# Shaping a nanobody against a PqqD family protein

An arginine extends from one of the target's strands, offering both a positive charge and a long stem to pack against. Beside it lie an exposed strand edge and a helical surface with a second arginine. The target is a PqqD family protein of the HPr-rel-A system from Aquisalimonas, possibly one domain of it, and the binder is a nanobody. All structures and binding effects here are inferred by computation, not observed in experiments.

Target sequence: MNYRVVPESMVTAWAGNRLLVFLRDEESTHLLSPEAGLSLSVLVERAGFPLGAGDVARAWPGGAPPPHQGELLQLLEGLARAGIIEQCPRH

Starting nanobody: QVQLVESGGGLVQAGDSLRLSCAASGRIFGTDLMAWFRQAPGKEREFVAAIDRSSDITYYADSVRGRFTISKDNAKNTVNLRMNSLKSEDTAIYYCAAITSYLGVINLRRPSPAYWGQGTQVTVSS

Co-folded model of the target and the binder:
């Protein structure tokens, strides 16, 4: 399973170690856990190109290790459930 | 279970200050944020301020930034909202909330799961 941001669907801003996400169409604001925020930041930098959990882990920002892949999958599913990212089938 | 009780509301004049308190009883395991929301007559409940339970990082709605300060007192198990430079548009019922993220996400419009107090009325007259 791959995941992507829909281009121009959101505005994001860091507040401390949590990412605030405003979804334009829903006019809703979400506050992310630190790890969910870092996951989304990887996808945002890809400008809508789909990534799997392994790709997100390899691109993990900062000096800390990424979450284990199972935990990372749960974070990506949480972002998708909230409508922040969309799920894409793998090729 | 968890109970949240707000206090400190009242009738004040524009430009005045008030301090709201939220007393939490019980242990709030798994809770990520303590927050204040408000609901004015005829409007949806809206986010006001939050404090991260572990990091003490604070978050504010744009409408209150610079005027309101959220803080916590771990010894008293309370969360406080100091409201300065009050305006008539701040008139609302103010609710304390204890919010848990679901899979790393908190929806600030409709947080769930969350515990809510019964609210305290703040009225700002001109």
């Amino acid at each position: 399973m791959n995941y992507r941001v829909v281009p121009e669907s959101m505005v994001t801003a860091w507040a401390g170690n949590r990412l605030l996400v405003f979804l334009r169409d829903e006019e809703s604001t979400h506050l992310l856990s630190p790890e969910a925020g870092l996951s989304l930041s990887v996808l945002v930098e890809r400008a809508g190109f789909p990534l799997g959990a392994g790709d997100v882990a390899r691109a993990w920002p900062g000096g800390a290790p990424p979450p284990h892949q199972g935990e990372l999958l749960q974070l990506l599913e949480g972002l998708a459930r909230a409508g922040i990212i969309e799920q894409c089938p793998r090729h | 279970q968890v109970q949240l009780v707000e206090s400190g509301g009242g009738l004040v004049q524009a430009g005045d200050s008030l301090r709201l308190s939220c007393a939490a009883s019980g242990r709030i395991f798994g809770t990520d944020l303590m927050a204040w929301f408000r609901q004015a007559p005829g409007k949806e409940r809206e986010f006001v301020a939050a404090i991260d339970r572990s990091s003490d990082i604070t978050y504010y709605a744009d409408s209150v930034r610079g005027r309101f300060t959220i803080s916590k007192d771990n010894a008293k198990n309370t969360v406080n909202l100091r409201m300065n430079s009050l305006k008539s548009e701040d008139t609302a019922i103010y609710y304390c909330a204890a919010i848990t993220s679901y899979l790393g996400v908190i929806n600030l419009r409709r947080p769930s799961p969350a515990y809510w107090g019964q609210g305290t009325q703040v009225t700002v007259s001109s």

Residues are numbered sequentially along each chain, without an antibody scheme. At the outset, the nanobody's CDR3 loop follows the strand edge: its G104, I106 and L108 make backbone hydrogen bonds to target S33, L31 and T29. In CDR2, D52 forms a salt bridge with the strand arginine, target R18. Every substitution is in the nanobody, and each trial is compared with the current lead, the best design so far.

## The arginines and the strand edge

What do D32→E, R53→W and Y102→D do together? D32 only grazes target R18, R53 has no steady partner, and Y102 packs against target R81. The set is predicted to boost binding and becomes the current lead. E32 forms a salt bridge with R18 and D102 with R81, while W53 stays unengaged. Nanobody I57 and L108 lose their packing on target G16 and L31, respectively. The new charge pairs probably outweigh those losses, though no single substitution can be credited.

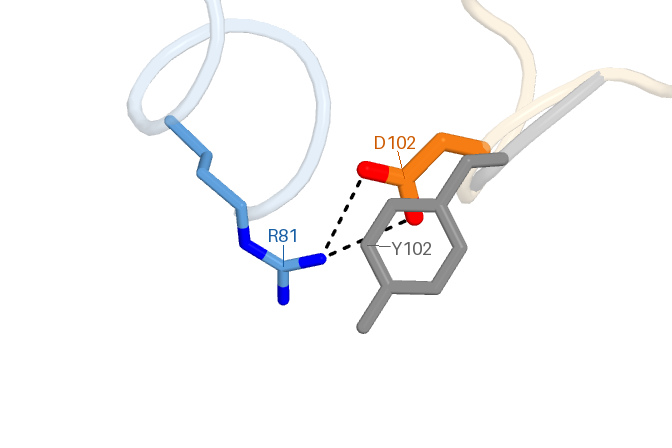
Y102→D beside target R81, with the old side chain in gray, the new one in orange and target residues in blue. In every panel, a dashed line is a polar contact in that particular model; the text counts only contacts that most of the models share.

How does the nanobody respond to I57→P and I106→R? I57 brushes target A15 and G16, and I106 pairs its backbone with target L31. The variant ranks far worse, with no reliable pose to inspect. Proline may distort CDR2, or arginine may sit badly near the target's own positive charges.

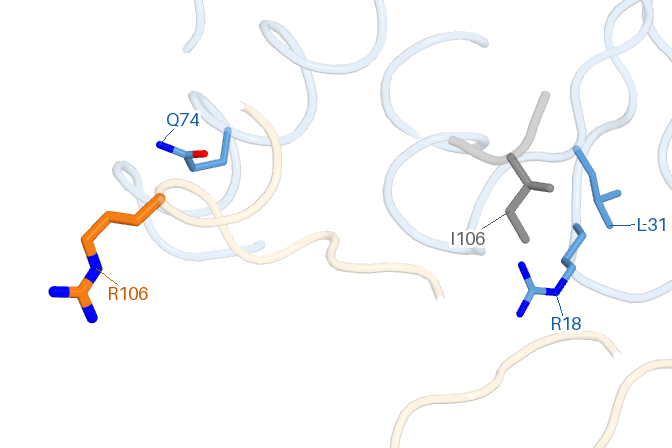
I106→R laid onto the earlier pose, with target R18, L31 and Q74.

What follows from E32→L, L103→G and L108→F? E32 bridges to target R18, L103 rests on target G78, and L108 both hydrogen-bonds to and packs on target T29. Predicted affinity falls sharply. L32 and G103 of the nanobody make only glancing contacts, while F108 keeps the hold on T29 and adds target L31. Losing a salt bridge and the leucine covering the helix is the likely cost.

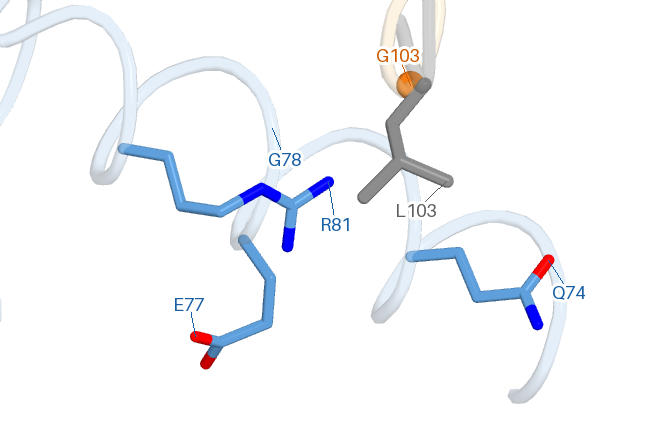
L103→G beside target Q74, E77, G78 and R81.

## Along CDR3

What about G104→K with R109→T? G104 bonds to the backbone of target S33, and R109 skims target E26 and T29. The pair is computed to be strongly unfavorable, and no dependable pose emerges. A lysine may be too large for the glycine's spot, although the threonine could also contribute.

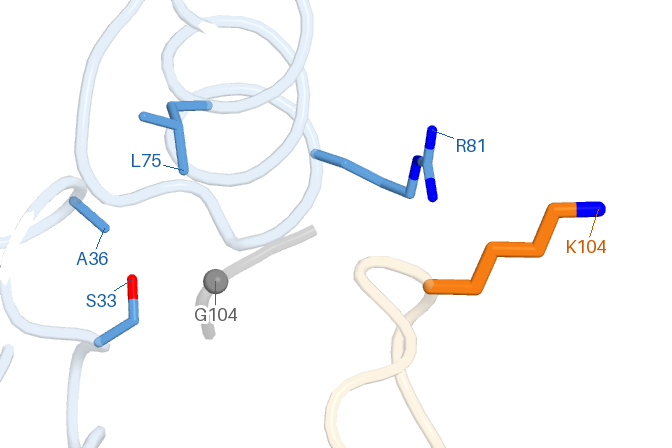
G104→K laid onto the earlier pose, with target S33, A36, L75 and R81.

How does R109→D fare alone, given the arginine's faint contact with target E26 and T29? It is predicted to improve binding and is carried forward. D109 hydrogen-bonds to the backbone of T29, and nanobody L108 regains its packing on target L31. A short hydrogen-bond acceptor seems well placed to secure this end of the paired strands.

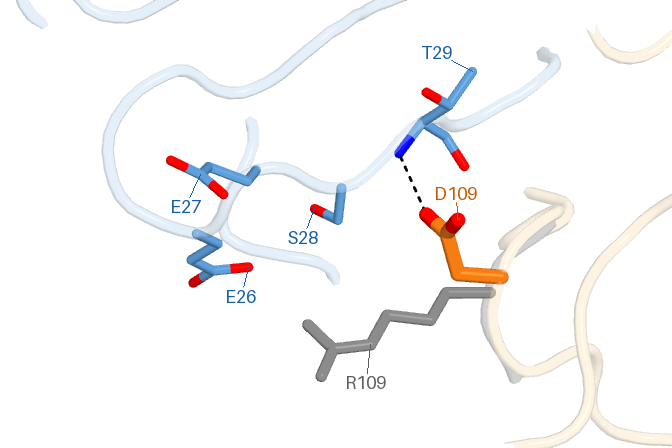
R109→D beside target E26, E27, S28 and T29.

What happens with I106→D and N107→W? I106 supplies the backbone bond to target L31, and N107 lies against target H30. The design ranks far worse, and its placement is too uncertain to read. Aspartate generally suits strands less well than isoleucine, and tryptophan may crowd the interface, but the two effects cannot be separated.

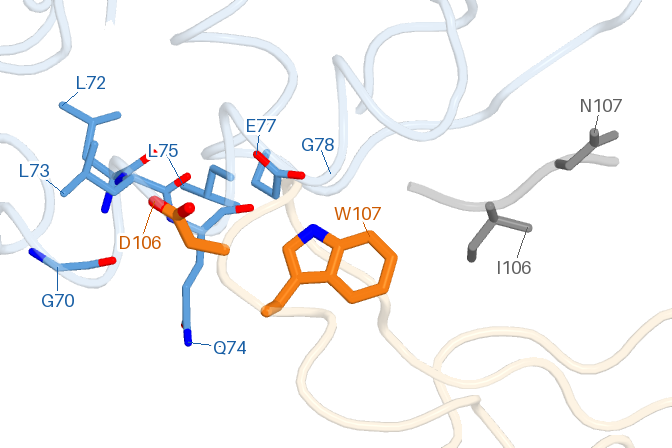
N107→W and I106→D laid onto the earlier pose, near target residues including Q74, L75, E77 and G78.

## CDR2, CDR1 and the helical surface

What comes of D52→E and I57→N? D52 has its salt bridge to target R18, and I57 sits against target G16 in this comparison. Predicted affinity rises, and both substitutions join the current lead. E52 keeps the bridge and also packs on R18, whereas N57 has no steady contact. Glutamate's extra methylene plausibly lets it lie along the arginine, though the change at 57 may matter too.

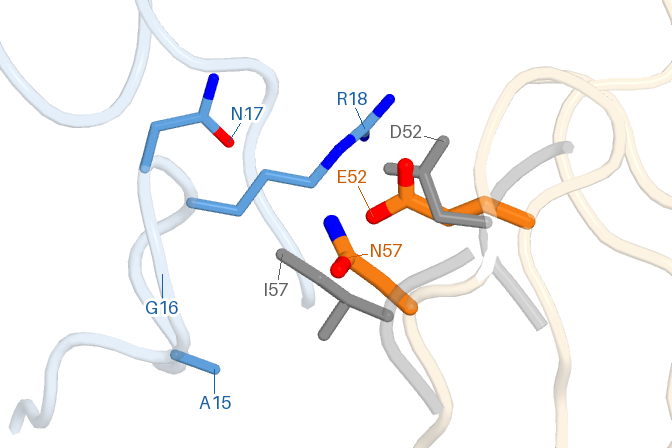
D52→E and I57→N beside target A15, G16, N17 and R18.

What does G104→V do at the backbone bond to target S33? It is predicted to impair binding severely. The bond survives, V104 packs on target L75, and nanobody V105 reaches target A82 and I84. However, nanobody L103 comes away from target E77 and G78, and E52 stops packing on target R18. The added side chain appears to shift the loop, so its new contacts come at the expense of established ones.

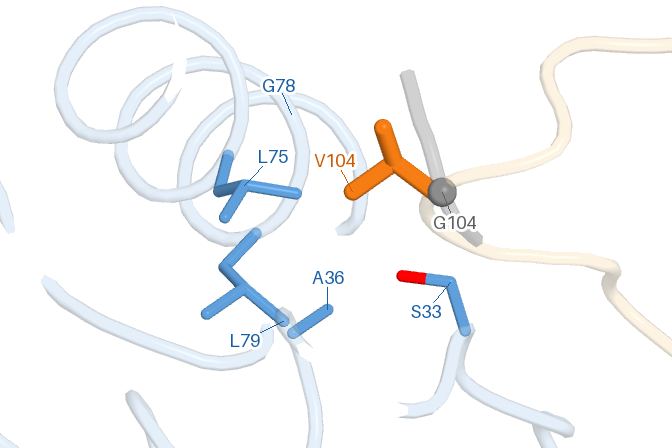
G104→V among target S33, A36, L75, G78 and L79.

What is the effect of I28→L, F29→D and P113→N, at positions with no steady target contact? The trio ranks better and becomes the current lead. None of the new residues engages the target either, although nanobody Y59 gains packing on target L20. The contacts do not really explain this result; an indirect effect on loop shape is possible.

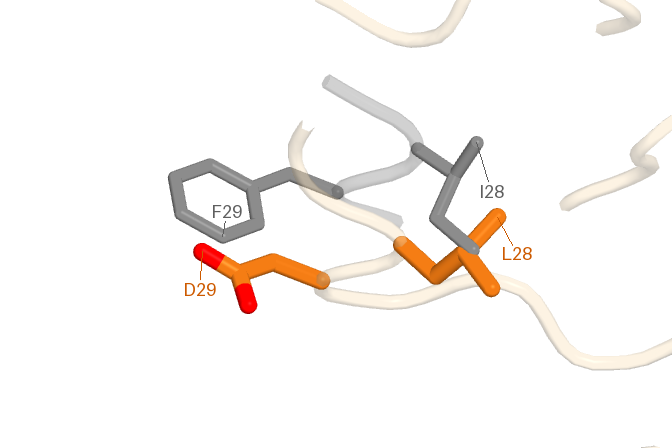
I28→L and F29→D, with no target residue close enough to be drawn.

How do D102→T, G104→S and I106→P play out? The old residues provide the salt bridge to target R81 and the backbone bonds to target S33 and L31. The combination is computed to be highly unfavorable. The nanobody adopts a different pose, with T102 hydrogen-bonding to target R18 and packing on target L32 and S33. S104 only grazes S33, and P106 has no steady partner. Proline lacks a backbone amide hydrogen, which may help undo the strand pairing.

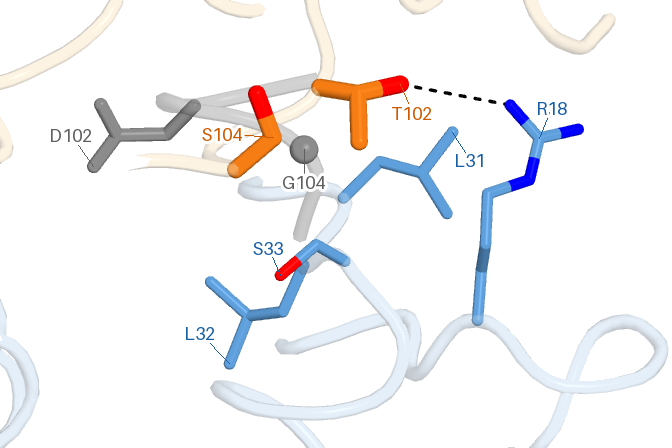
D102→T and G104→S, with the old binder laid onto the new pose, beside target R18, L31, L32 and S33.

And L33→T, D102→I and G104→S? Nanobody L33 packs on target L31, while D102 and G104 hold target R81 and S33. Predicted affinity drops steeply. The pose changes here too: I102 lands on target S41 and V44, and T33 and S104 find no steady contact. Altering three anchors together probably leaves too little to hold the original arrangement.

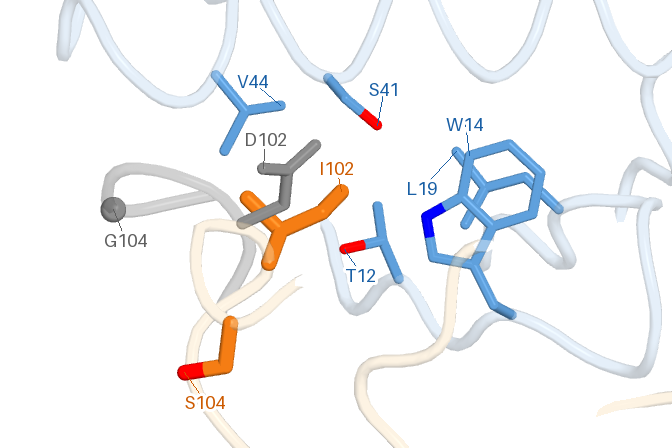
D102→I and G104→S, with the old binder laid onto the new pose, near target T12, W14, L19, S41 and V44.

## Around target L31 and its neighbors

What does L108→D mean for a residue that bonds to the backbone of target T29 and packs on T29 and L31? It is predicted to diminish binding greatly, leaving no trustworthy pose. Aspartate could in principle make the same backbone bond, so the likely problem is a charge where the target offers a nonpolar surface.

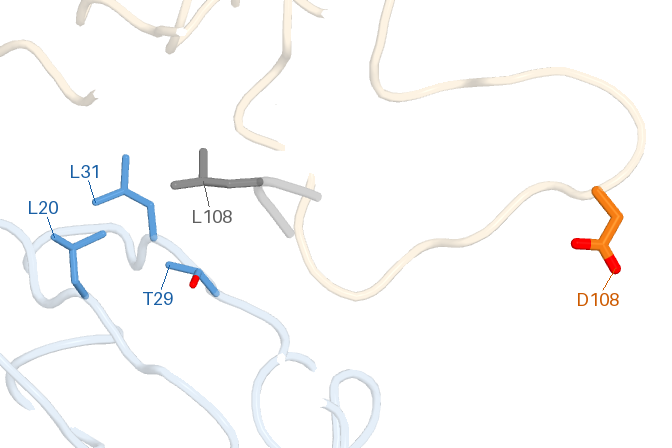
L108→D laid onto the earlier pose, with target L20, T29 and L31.

Where do E52→L and N57→D take the design? E52 packs on and bridges to target R18, while N57 just brushes target A15. Predicted affinity is essentially unchanged, and the current lead stays. L52 retains the packing without the salt bridge, and D57 has no steady contact. Packing on R18 may matter as much as charge at 52, unless the new acid at 57 offsets a loss.

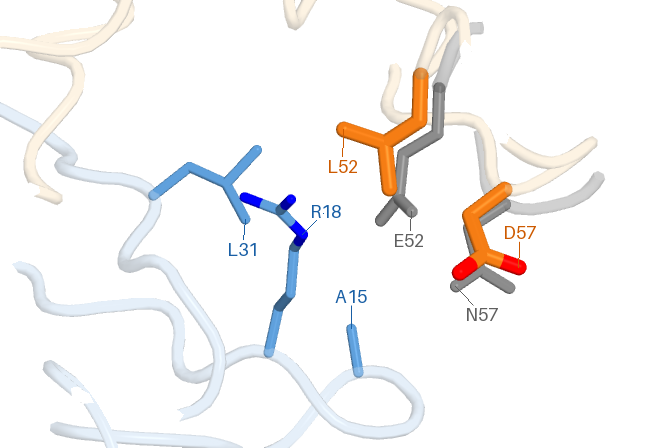
E52→L and N57→D beside target A15, R18 and L31.

How does L33→Q affect the nanobody's packing on target L31? The substitution ranks worse. Q33 makes only slight contact with L31, suggesting that a polar amide is a poor replacement for leucine against this hydrophobic side chain.

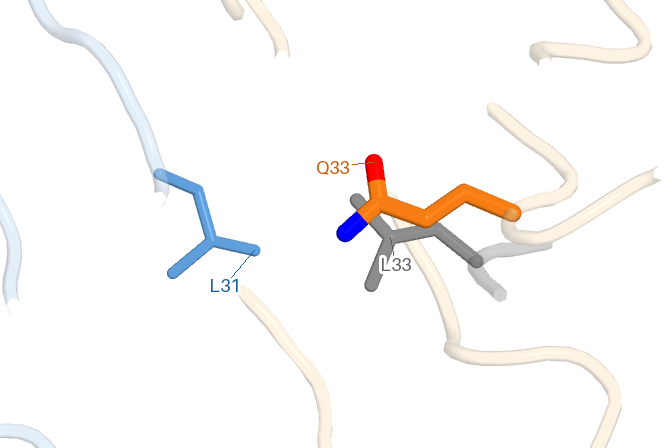
L33→Q beside target L31.

What results from L33→N, D102→N and G104→N, at the contacts with target L31, R81 and S33? The set is predicted to impair binding heavily. N33 and N102 have no steady partners. N104 keeps the backbone bond, adds a hydrogen bond to S33 and packs on S33 and target L75, but nanobody L103 loses target E77 and G78, and V105 also loses G78. This resembles the shift seen with valine at 104, probably compounded by the two missing anchors.

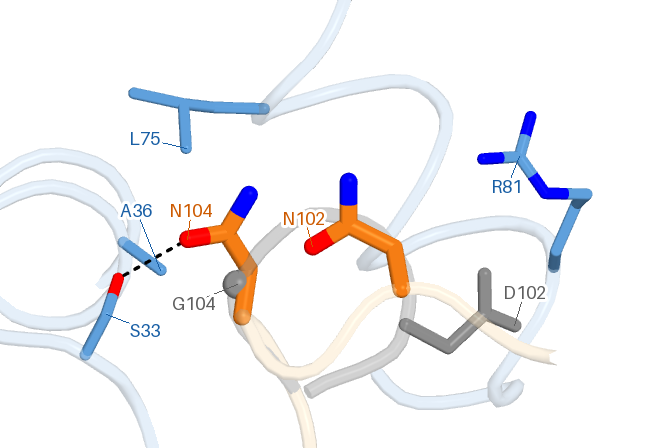
G104→N and D102→N near target S33, A36, L75 and R81.

## Both flanks and the center of the site

What if W53→R, N57→I and D109→R restore three starting residues? W53 has no steady contact, N57 grazes target A15, and D109 bonds to the backbone of target T29. The reversal is computed to be unfavorable. R53 remains unengaged and I57 skims target A15 and G16, while R109 bonds to the backbone of target E26 and packs on target S28. Nanobody Y59 gains A15, but L108 loses target L31. This fits the earlier preference for aspartate at 109 without isolating it.

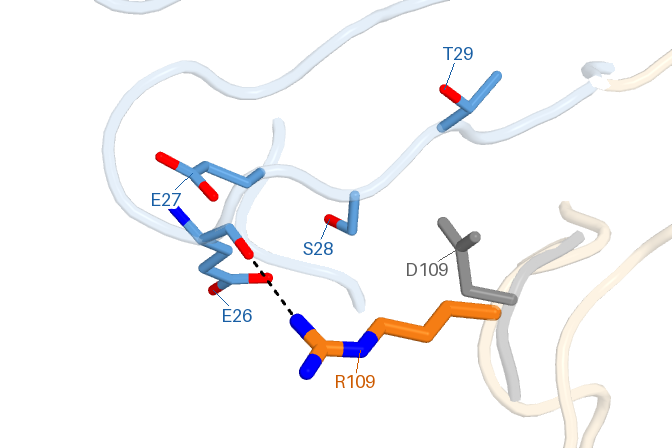
D109→R beside target E26, E27, S28 and T29.

How do G104→R and I106→V fare at the backbone bonds to target S33 and L31? The pair ranks far worse and yields no convincing pose. Valine is a conservative replacement, so the bulky arginine is the likelier cause, in line with the other substitutions at 104.

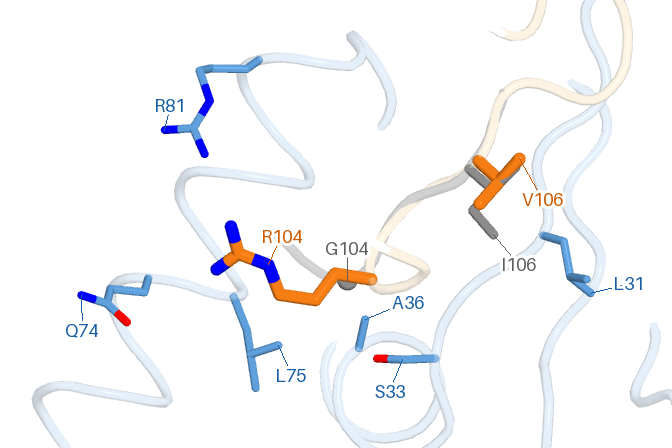
G104→R and I106→V laid onto the earlier pose, with target L31, S33, A36, Q74, L75 and R81.

## What this target wants

The best design overall is the lead established by I28→L, F29→D and P113→N, which also carries D32→E, D52→E, R53→W, I57→N, Y102→D and R109→D. It ranks far better than the start, and its interface is predicted with confidence.

Final nanobody: QVQLVESGGGLVQAGDSLRLSCAASGRLDGTELMAWFRQAPGKEREFVAAIEWSSDNTYYADSVRGRFTISKDNAKNTVNLRMNSLKSEDTAIYYCAAITSDLGVINLDRPSNAYWGQGTQVTVSS

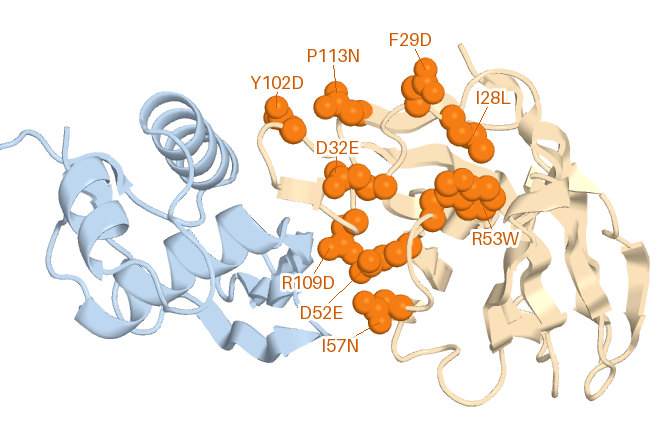
The final complex, with the target in pale blue, the nanobody in pale orange and side chains that differ from the start as orange spheres.

The predictions favor a CDR3 that pairs its backbone with target T29, L31 and S33 through L108, I106 and G104. Glycine is preferred at 104: every variant with a side chain there ranks far worse, though only valine is tested alone. Between these anchors, nanobody V105 packs on target H30, L32, G78 and L79, and N107 hydrogen-bonds to H30. Beside them, L103 covers the target helix at Q74, E77 and G78.

Around target L31, the predictions favor hydrophobic side chains, supplied by nanobody L33, Y59 and L108. They favor acids at the edges: E32 and E52 for target R18, D102 for target R81, and D109 for the backbone of target T29. Of these, only D109 is introduced on its own, and leucine at 52 ranks about the same when paired with D57.

The changes to avoid, on this computed evidence, are bulk at nanobody position 104, polar residues at 33, a negative charge at 108, and probably proline or charge at 106. Extra contacts appear to be worth little if they displace CDR3 from its seat between the target's strand and helix.